# Designing a nanobody against a RelE/ParE family toxin

The target is a type II toxin-antitoxin system RelE/ParE family toxin.

Target sequence: MAKITIKPQALSQFDEIVKSVIEFTGFETSGIRLQSDIFDKIEQIAFMPLSGRAREDGTRETFVRRYRIVYDYDRQADEVIILAIIHSSRLYPRL

Starting nanobody, numbered sequentially along the chain: QVQLVESGGGVVQPGRSLRLSCAASGSIGLYNIIGWYRQAPGKQRELVASINIVRGTINYADSVKGRFTISRDNSKNTMYLQMNSLKPEDTAVYYCYAAPPSSGYYVEGEPNIYWGQGTQVTVSS

The two are predicted to dock like this:
């Protein structure tokens, strides 16, 4: 399994997504289930780093529920870098 | 950023009980291992109890099994350590902590482990 580095923006986005789901549904358990699903997907990425769809900018993306995980893979370090976790309808902003 | 605030420490006689609380704020999703470490004077910090809040897995140090219980109140984002049958050997500073599920996780610009400030537990006659 590759090492996983989480960028601060991705962490903040993940937290806001979980908070929003709890607020929308009214149930804490909806947030826990979402956390589990996103965490499982991140582990899948670490197991198979090249499985995500390649983007034009050289990053990769994959999906869990209605969310997009944008990541980079450093082959020499065997490291997955999670760049963003956003709703699938949103554009990933350029640097 | 996770902020952790402990409470509930104090001075008690052997055989008595204490309940420690740890309130968490901020981003907790990727820091899904929460629990307690303790450090007695002159000793290394040691794991007491932990819970994986996503998987529900709980671990205890052998020295506290059967006496201590970790639990969580999901609605308050608070966890507890119920410490029963306290012994003088349990005297330590107790730290709440939050960590990623494995050593292979890093959050850039954040510590690998978030620590609370600690709460003193003293068990003496």
């Amino acid at each position: 399994m590759a090492k996983i580095t989480i960028k601060p923006q991705a962490l903040s986005q993940f937290d806001e997504i979980v908070k929003s789901v709890i607020e929308f549904t009214g149930f804490e358990t909806s947030g826990i289930r979402l956390q589990s699903d996103i965490f499982d997907k991140i582990e899948q990425i670490a197991f198979m780093p090249l499985s995500g769809r390649a983007r034009e900018d050289g990053t990769r993306e994959t999906f869990v529920r209605r969310y997009r995980i944008v990541y980079d893979y450093d082959r020499q370090a065997d490291e997955v870098i999670i760049l963003a976790i956003i709703h699938s309808s949103r554009l990933y902003p350029r640097l | 950023q996770v902020q952790l605030v402990e409470s509930g420490g104090g001075v008690v006689q052997p055989g008595r009980s204490l309940r420690l609380s740890c309130a968490a704020s901020g981003s907790i999703g990727l820091y899904n291992i929460i629990g307690w470490y303790r450090q007695a004077p002159g000793k290394q910090r040691e794991l007491v109890a932990s819970i994986n809040i996503v998987r529900g897995t709980i671990n205890y140090a052998d020295s506290v099994k059967g006496r201590f219980t970790i639990s969580r109140d999901n609605s308050k984002n608070t966890m507890y350590l119920q410490m029963n049958s306290l012994k003088p050997e349990d005297t330590a500073v107790y730290y709440c902590y939050a960590a990623p599920p494995s050593s292979g996780y890093y959050v850039e610009g954040e510590p690998n482990i978030y620590w609370g400030q600690g709460t003193q537990v003293t068990v003496s006659s």

All structures and binding effects here are model predictions, so experiments might tell a different story.

## 1. What does glutamine do at binder position 105?

In CDR3, p.Tyr105Gln is predicted to impair binding. The original tyrosine rests against the target's Ile4 and Phe39, whereas the glutamine variant cannot be placed with confidence. A smaller, polar side chain probably covers these hydrophobic residues poorly, though the uncertain structure leaves that open.

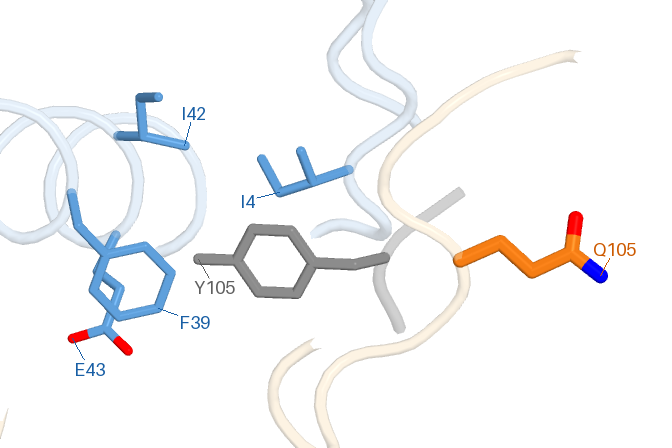
p.Tyr105Gln beside target Ile4, Phe39, Ile42 and Glu43, with the old side chain in gray, the new one in orange and target residues in blue. Each close-up shows one of several predicted models, with close polar atoms joined by dashes; the text follows the consensus of the predictions, so the two can differ.

## 2. What about tryptophan at the same position?

Computed binding goes up with p.Tyr105Trp. Tryptophan keeps the contacts with target Ile4 and Phe39 and extends to Ile42, while the binder's Val54 now meets Phe39 too. The broader ring system seems to cover this hydrophobic patch more fully. This becomes the best design so far.

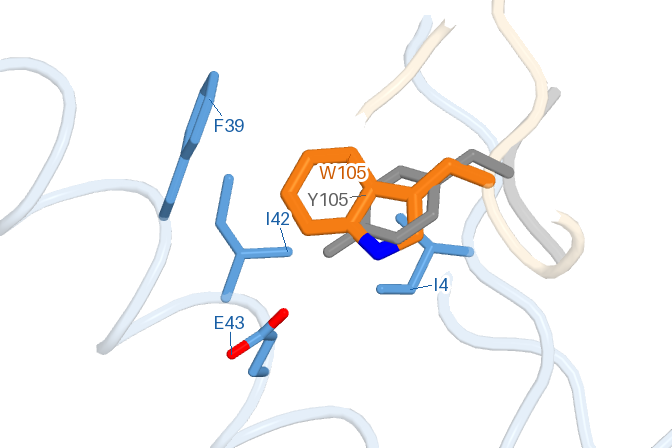
p.Tyr105Trp with target Ile4, Phe39, Ile42 and Glu43.

## 3. How does isoleucine compare with the binder's Tyr106?

The CDR3 substitution p.Tyr106Ile leaves predicted binding about level and is not kept. The tyrosine's contact with target Thr5 disappears, but the backbone hydrogen bonds to Ile4 and Ile6 survive. This position appears to work mainly through its backbone, which pairs with a strand of the target.

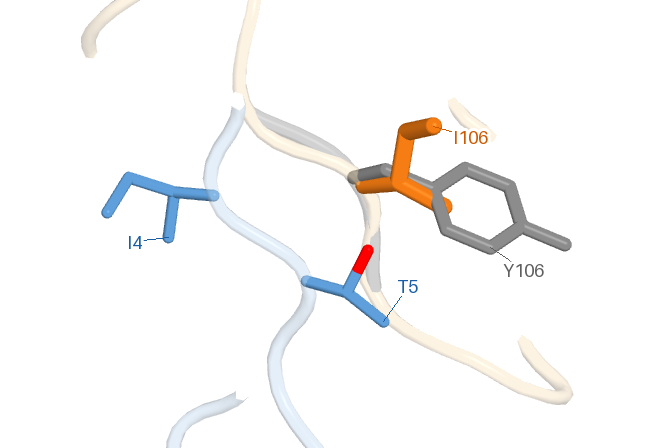
p.Tyr106Ile with target Ile4 and Thr5.

## 4. What happens when the binder's Gly104 becomes tyrosine?

With p.Gly104Tyr, also in CDR3, computed binding hardly moves. The backbone bond to target Ile4 remains, and the new side chain lies against Met1, Ile4 and Glu43, forming a hydrogen bond with the last. These extra contacts bring no evident benefit, and glycine stays.

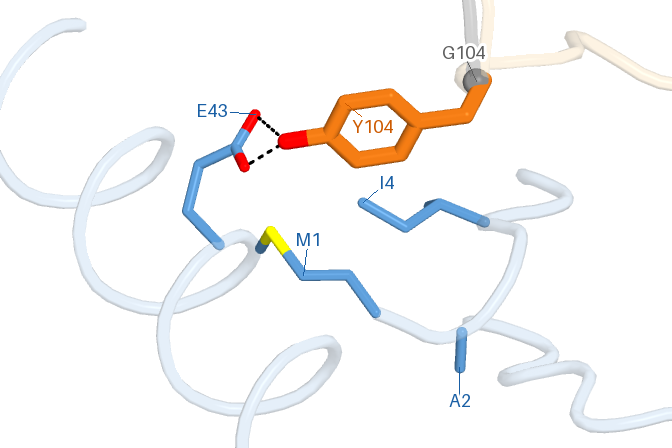
p.Gly104Tyr with target Met1, Ala2, Ile4 and Glu43.

## 5. How does a negative charge fare at binder position 32?

The CDR1 variant p.Asn32Asp ranks lower in predicted binding. Both residues touch the target's Phe39, so the contacts alone do not explain the drop. One possibility is that aspartate's charge is costlier than a neutral amide to shield from water beside a hydrophobic ring.

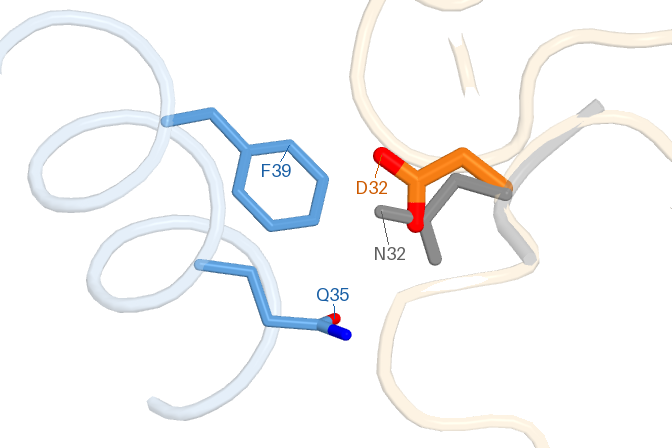
p.Asn32Asp with target Gln35 and Phe39.

## 6. What does threonine do in place of the binder's Leu30?

Computed binding goes down sharply with p.Leu30Thr in CDR1. Leucine nestles among the target's Ile6, Leu11, Phe14 and Phe39, but with threonine the binder's placement becomes uncertain. A shorter, partly polar side chain would plausibly leave this hydrophobic cluster underfilled.

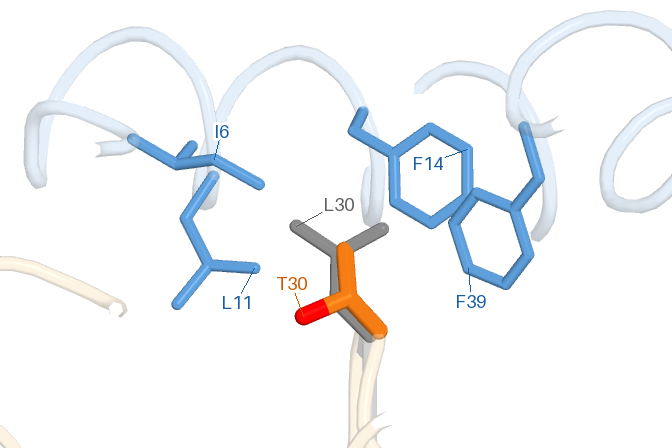
p.Leu30Thr with target Ile6, Leu11, Phe14 and Phe39.

## 7. What follows from aspartate at binder position 101?

In CDR3, p.Pro101Asp is predicted to diminish binding greatly. Proline leans on target Phe39, while aspartate finds no lasting partner. Farther along the loop, the binder's Glu108 also loses touch with target Pro8. Proline may supply both a nonpolar surface and a backbone constraint that shapes CDR3.

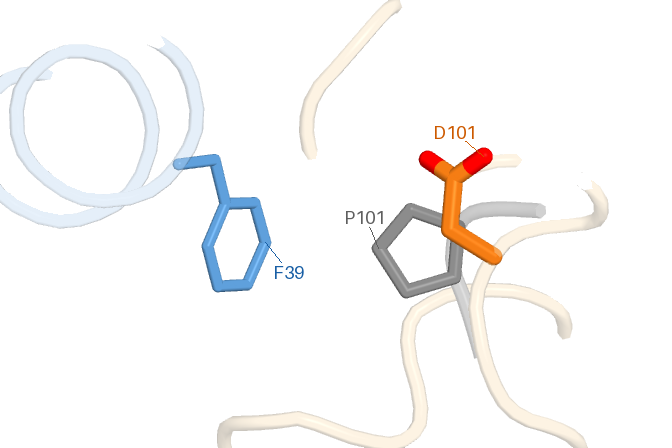
p.Pro101Asp with target Phe39.

## 8. How does tryptophan compare with the binder's Arg55?

The CDR2 substitution p.Arg55Trp is predicted to impair binding. Arginine makes a hydrogen bond to target Ser36 and salt bridges with Asp40 and Glu43, whereas tryptophan only grazes Ser36 and Asp40. This acidic stretch of helix seems to suit a flexible, positive side chain better than a neutral ring.

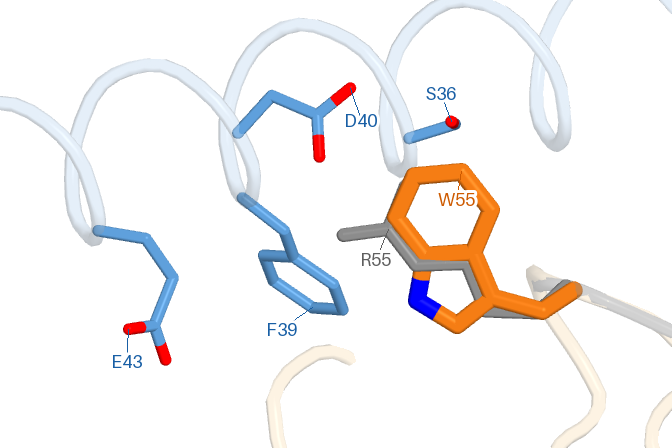
p.Arg55Trp with target Ser36, Phe39, Asp40 and Glu43.

## 9. What about lysine at binder position 101?

With p.Pro101Lys, computed binding goes down steeply. Yet lysine still touches target Phe39 and adds a salt bridge to Glu43. Nearby, target Ile6 trades its contact with the binder's Val107 for one with Trp105. Since both charges fare badly here, the loss of proline's compact, rigid ring is a plausible common cause.

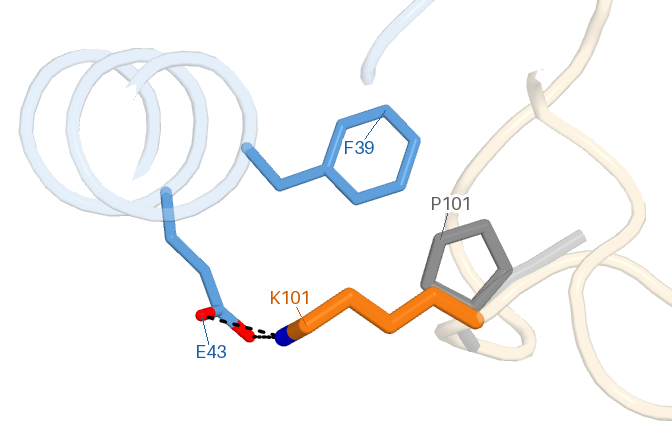
p.Pro101Lys with target Phe39 and Glu43.

## 10. What does isoleucine change at binder position 107?

Predicted binding is essentially unchanged by p.Val107Ile in CDR3. Like valine, isoleucine touches target Ile6, and it also reaches Leu11. The binder's Trp105 and Glu110 pick up contacts with those target residues, respectively. The added packing apparently matters little, so valine stays.

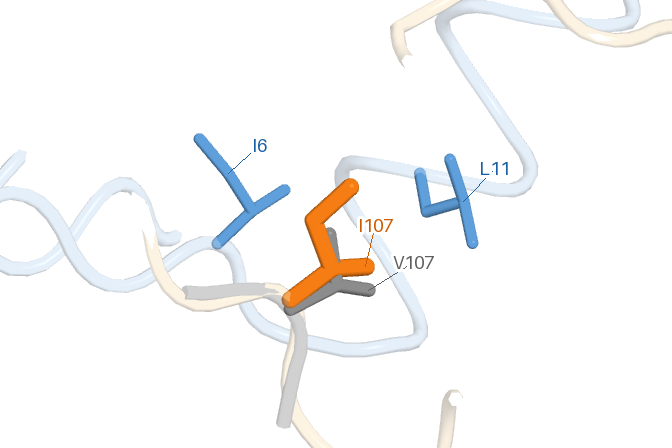
p.Val107Ile with target Ile6 and Leu11.

## 11. And what does tyrosine do there?

The variant p.Val107Tyr is predicted to bind about as well as the best design so far, and is set aside. Tyrosine reaches target Ile6 and Leu11, and the binder's Trp105 gains Ile6, but its Leu30 loses Ile6 and Phe39. The ring may simply redistribute packing around the same patch.

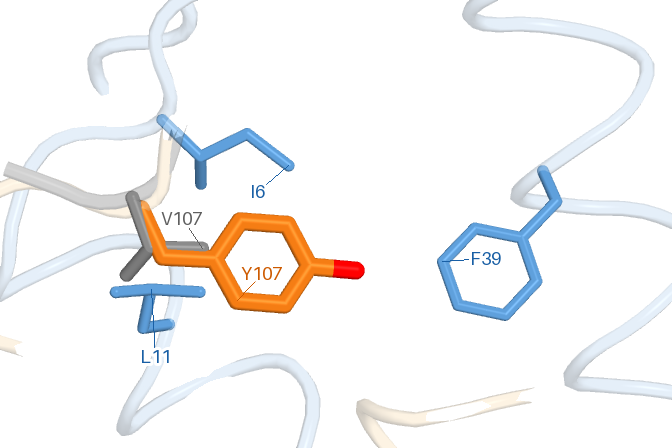
p.Val107Tyr with target Ile6, Leu11 and Phe39.

## 12. What happens when the binder's Glu108 becomes tyrosine?

In CDR3, p.Glu108Tyr is predicted to diminish binding. The backbone bond to target Ile6 and the contact with Pro8 persist, but the salt bridge and packing with Lys7 vanish. That points to a useful role for the negative charge opposite this lysine.

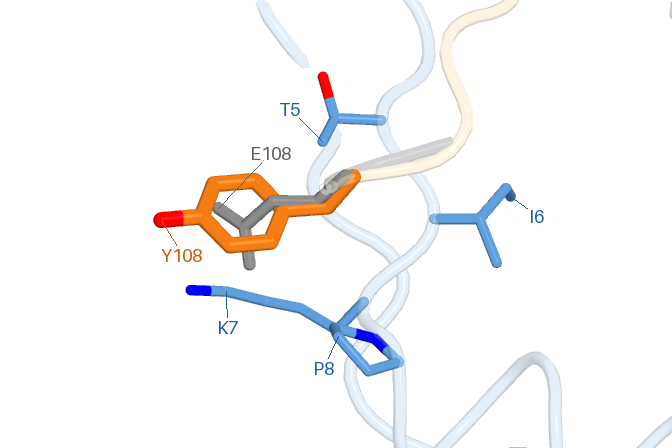
p.Glu108Tyr with target Thr5, Ile6, Lys7 and Pro8.

## 13. How does phenylalanine fare at binder position 30?

The substitution p.Leu30Phe is predicted to boost binding. Phenylalanine keeps leucine's contacts with target Ile6, Leu11, Phe14 and Phe39 and reaches Ile42, while the binder's Tyr106 gains a contact with target Lys3. Taken with the threonine result, this suggests the cluster rewards hydrophobic bulk. Phe30 joins Trp105 in the best design so far.

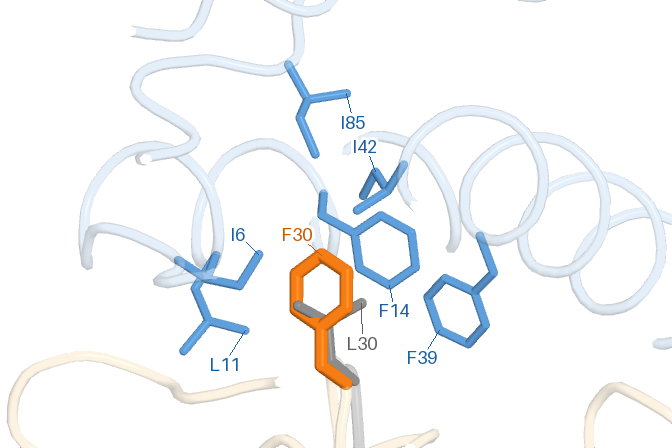
p.Leu30Phe with target Ile6, Leu11, Phe14, Phe39, Ile42 and Ile85.

## 14. What does histidine do in place of the binder's Gly29?

Computed binding goes up with p.Gly29His in CDR1. Glycine only brushes the target, whereas histidine lies against target Val18, Lys19 and Gln35 and forms a hydrogen bond with Asp15. Its backbone also bonds to Asp15 and Gln35. A polar ring seems well matched to this mixed surface.

The surroundings shift too. Target Asp15 exchanges a hydrogen bond with the binder's Ser27 for one with the Ile28 backbone, and the binder's Ile53 and Trp105 meet target Ile32 and Glu43, respectively. The binder's Phe30 loses target Ile42, and its Arg55 loses the bridge to Glu43. His29 is carried forward.

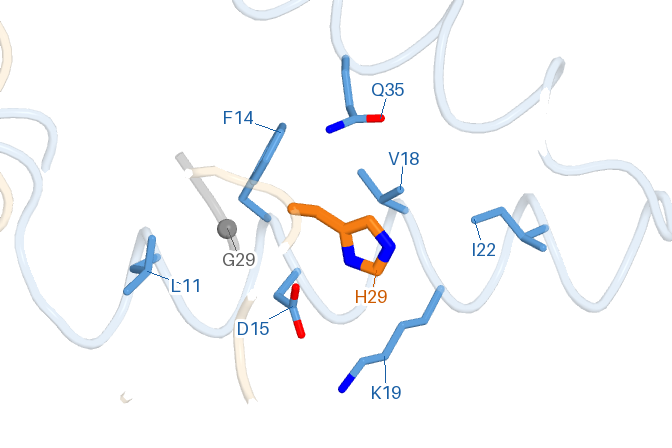
p.Gly29His with target Leu11, Phe14, Asp15, Val18, Lys19, Ile22 and Gln35.

## 15. What about tryptophan at binder position 106?

With p.Tyr106Trp, predicted binding holds roughly steady. The contact with target Lys3 goes, while the backbone bonds to Ile4 and Ile6 stay. The binder's Val107 gains target Ile6 as its Glu108 loses Pro8. Again the side chain seems secondary to the backbone, and tyrosine is retained.

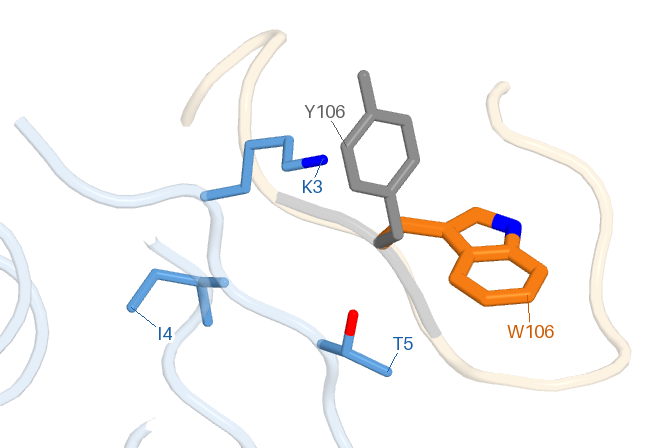
p.Tyr106Trp with target Lys3, Ile4 and Thr5.

## 16. How does leucine compare with the binder's Trp105?

The variant p.Trp105Leu ranks far lower in computed binding. Leucine touches target Ile4 and Ile6 but gives up Phe39, Ile42 and Glu43. The binder's Val54 also loses Phe39, though its Asn32 gains a hydrogen bond to target Gln35. Hydrophobicity alone looks insufficient: all the variants here fit a need for a broad aromatic surface spanning the target's strand and helix.

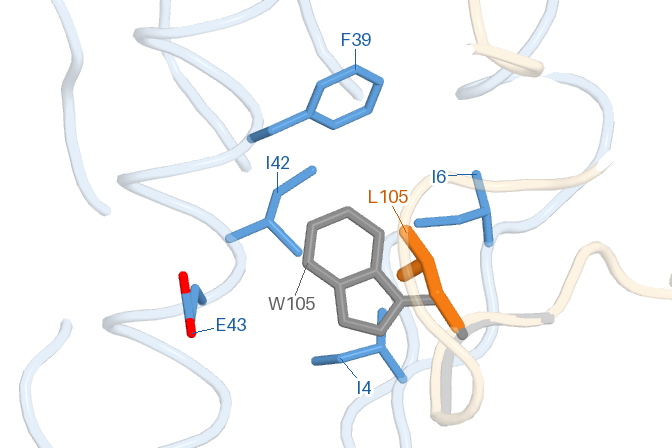
p.Trp105Leu with target Ile4, Ile6, Phe39, Ile42 and Glu43.

## 17. What does isoleucine do at binder position 106 alongside His29 and Phe30?

In this setting, p.Tyr106Ile again makes little difference to predicted binding and is not adopted. Its backbone bonds to target Ile4 and Ile6 hold, while the Lys3 contact goes. The binder's Val107 gains target Ile6, its His29 stops packing against Gln35, and its Gly104 loses the bond to Ile4. Those shifts appear minor or offsetting.

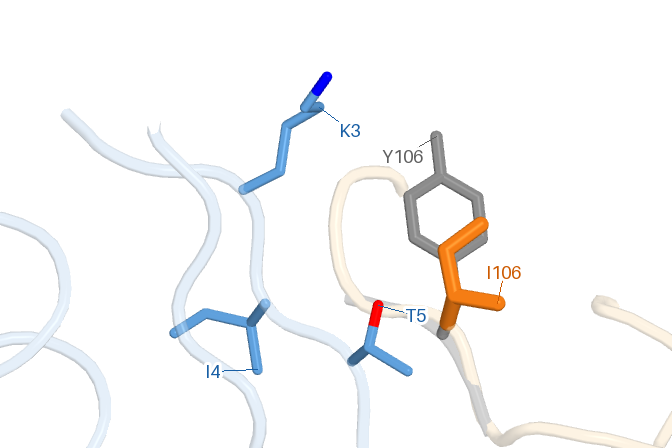
p.Tyr106Ile with target Lys3, Ile4 and Thr5.

## 18. How does arginine fare at binder position 104?

Computed binding stays about the same with p.Gly104Arg. Arginine keeps the backbone bond to target Ile4, touches Met1, bonds to the Ala2 backbone and forms a salt bridge with Glu43. The binder's His29, Phe30 and Trp105 add contacts as well. As with tyrosine, the cost of ordering a large side chain may cancel the gains, and glycine remains.

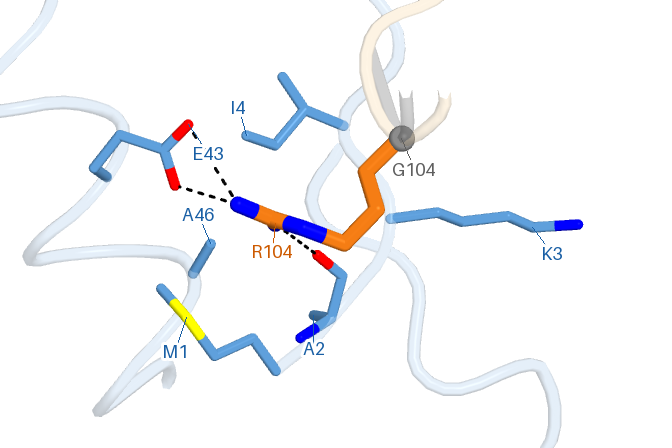
p.Gly104Arg with target Met1, Ala2, Lys3, Ile4, Glu43 and Ala46.

## 19. What happens when the binder's Gly26 becomes lysine?

In CDR1, p.Gly26Lys has no clear effect on predicted binding and is not kept. Glycine skims target Asp15 and Lys19, while lysine makes no persistent contact. The binder's Ser27, Ile28 and His29 each lose an interaction with Asp15, and its framework Asn74 gains a hydrogen bond to target Glu28. The contacts do not make clear why this evens out.

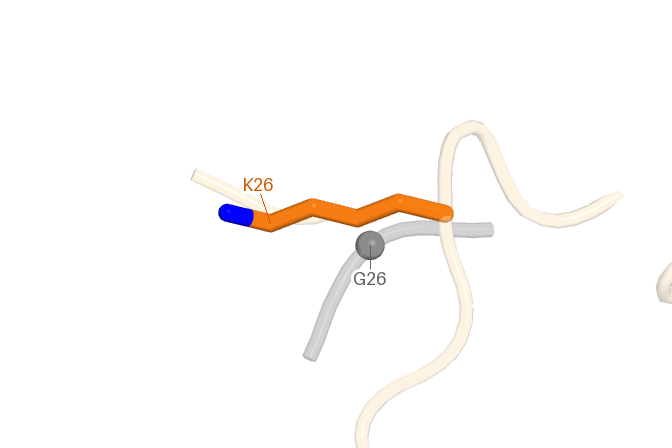
Close-up of p.Gly26Lys, with no target residue near enough to be drawn.

## What does this target want from a binder?

The best design overall carries p.Gly29His/p.Leu30Phe/p.Tyr105Trp. It is predicted to bind far better than the starting nanobody, and its interface is modelled with confidence.

Final sequence: QVQLVESGGGVVQPGRSLRLSCAASGSIHFYNIIGWYRQAPGKQRELVASINIVRGTINYADSVKGRFTISRDNSKNTMYLQMNSLKPEDTAVYYCYAAPPSSGWYVEGEPNIYWGQGTQVTVSS

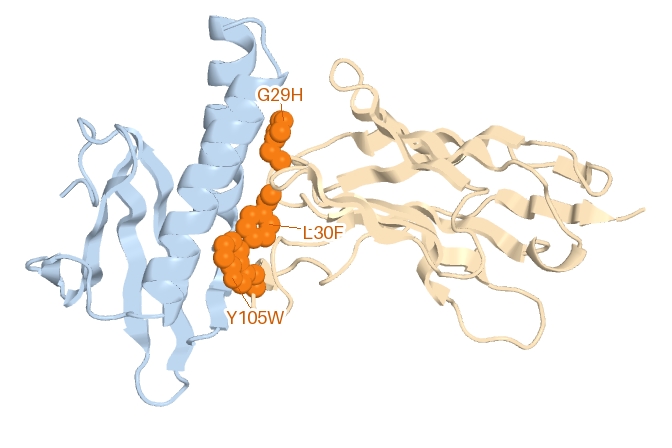
The whole final complex, with the target in pale blue, the binder in pale orange and the side chains that differ from the start as orange spheres.

The predictions favor large aromatic side chains on the target's hydrophobic face. The binder's Phe30 sits among target Ile6, Leu11, Phe14 and Phe39, while its Trp105 spans Ile4, Phe39, Ile42 and Glu43. Target Phe39 is the hub, also contacted by the binder's Asn32, Val54 and Pro101.

Around that core, they favor matched polar chemistry: histidine at binder position 29 beside target Asp15 and Gln35, a positive side chain at 55 facing Asp40, and a negative one at 108 facing Lys7. The CDR3 backbone at 104, 106 and 108 pairs with target Ile4 and Ile6. The side chains tried at binder positions 26, 104, 106 and 107 make little predicted difference, even when they add contacts.

The predictions argue against smaller side chains at binder positions 30 and 105, aspartate at 32, a charged replacement for Pro101, and trading the salt bridges at 55 or 108 for aromatic bulk.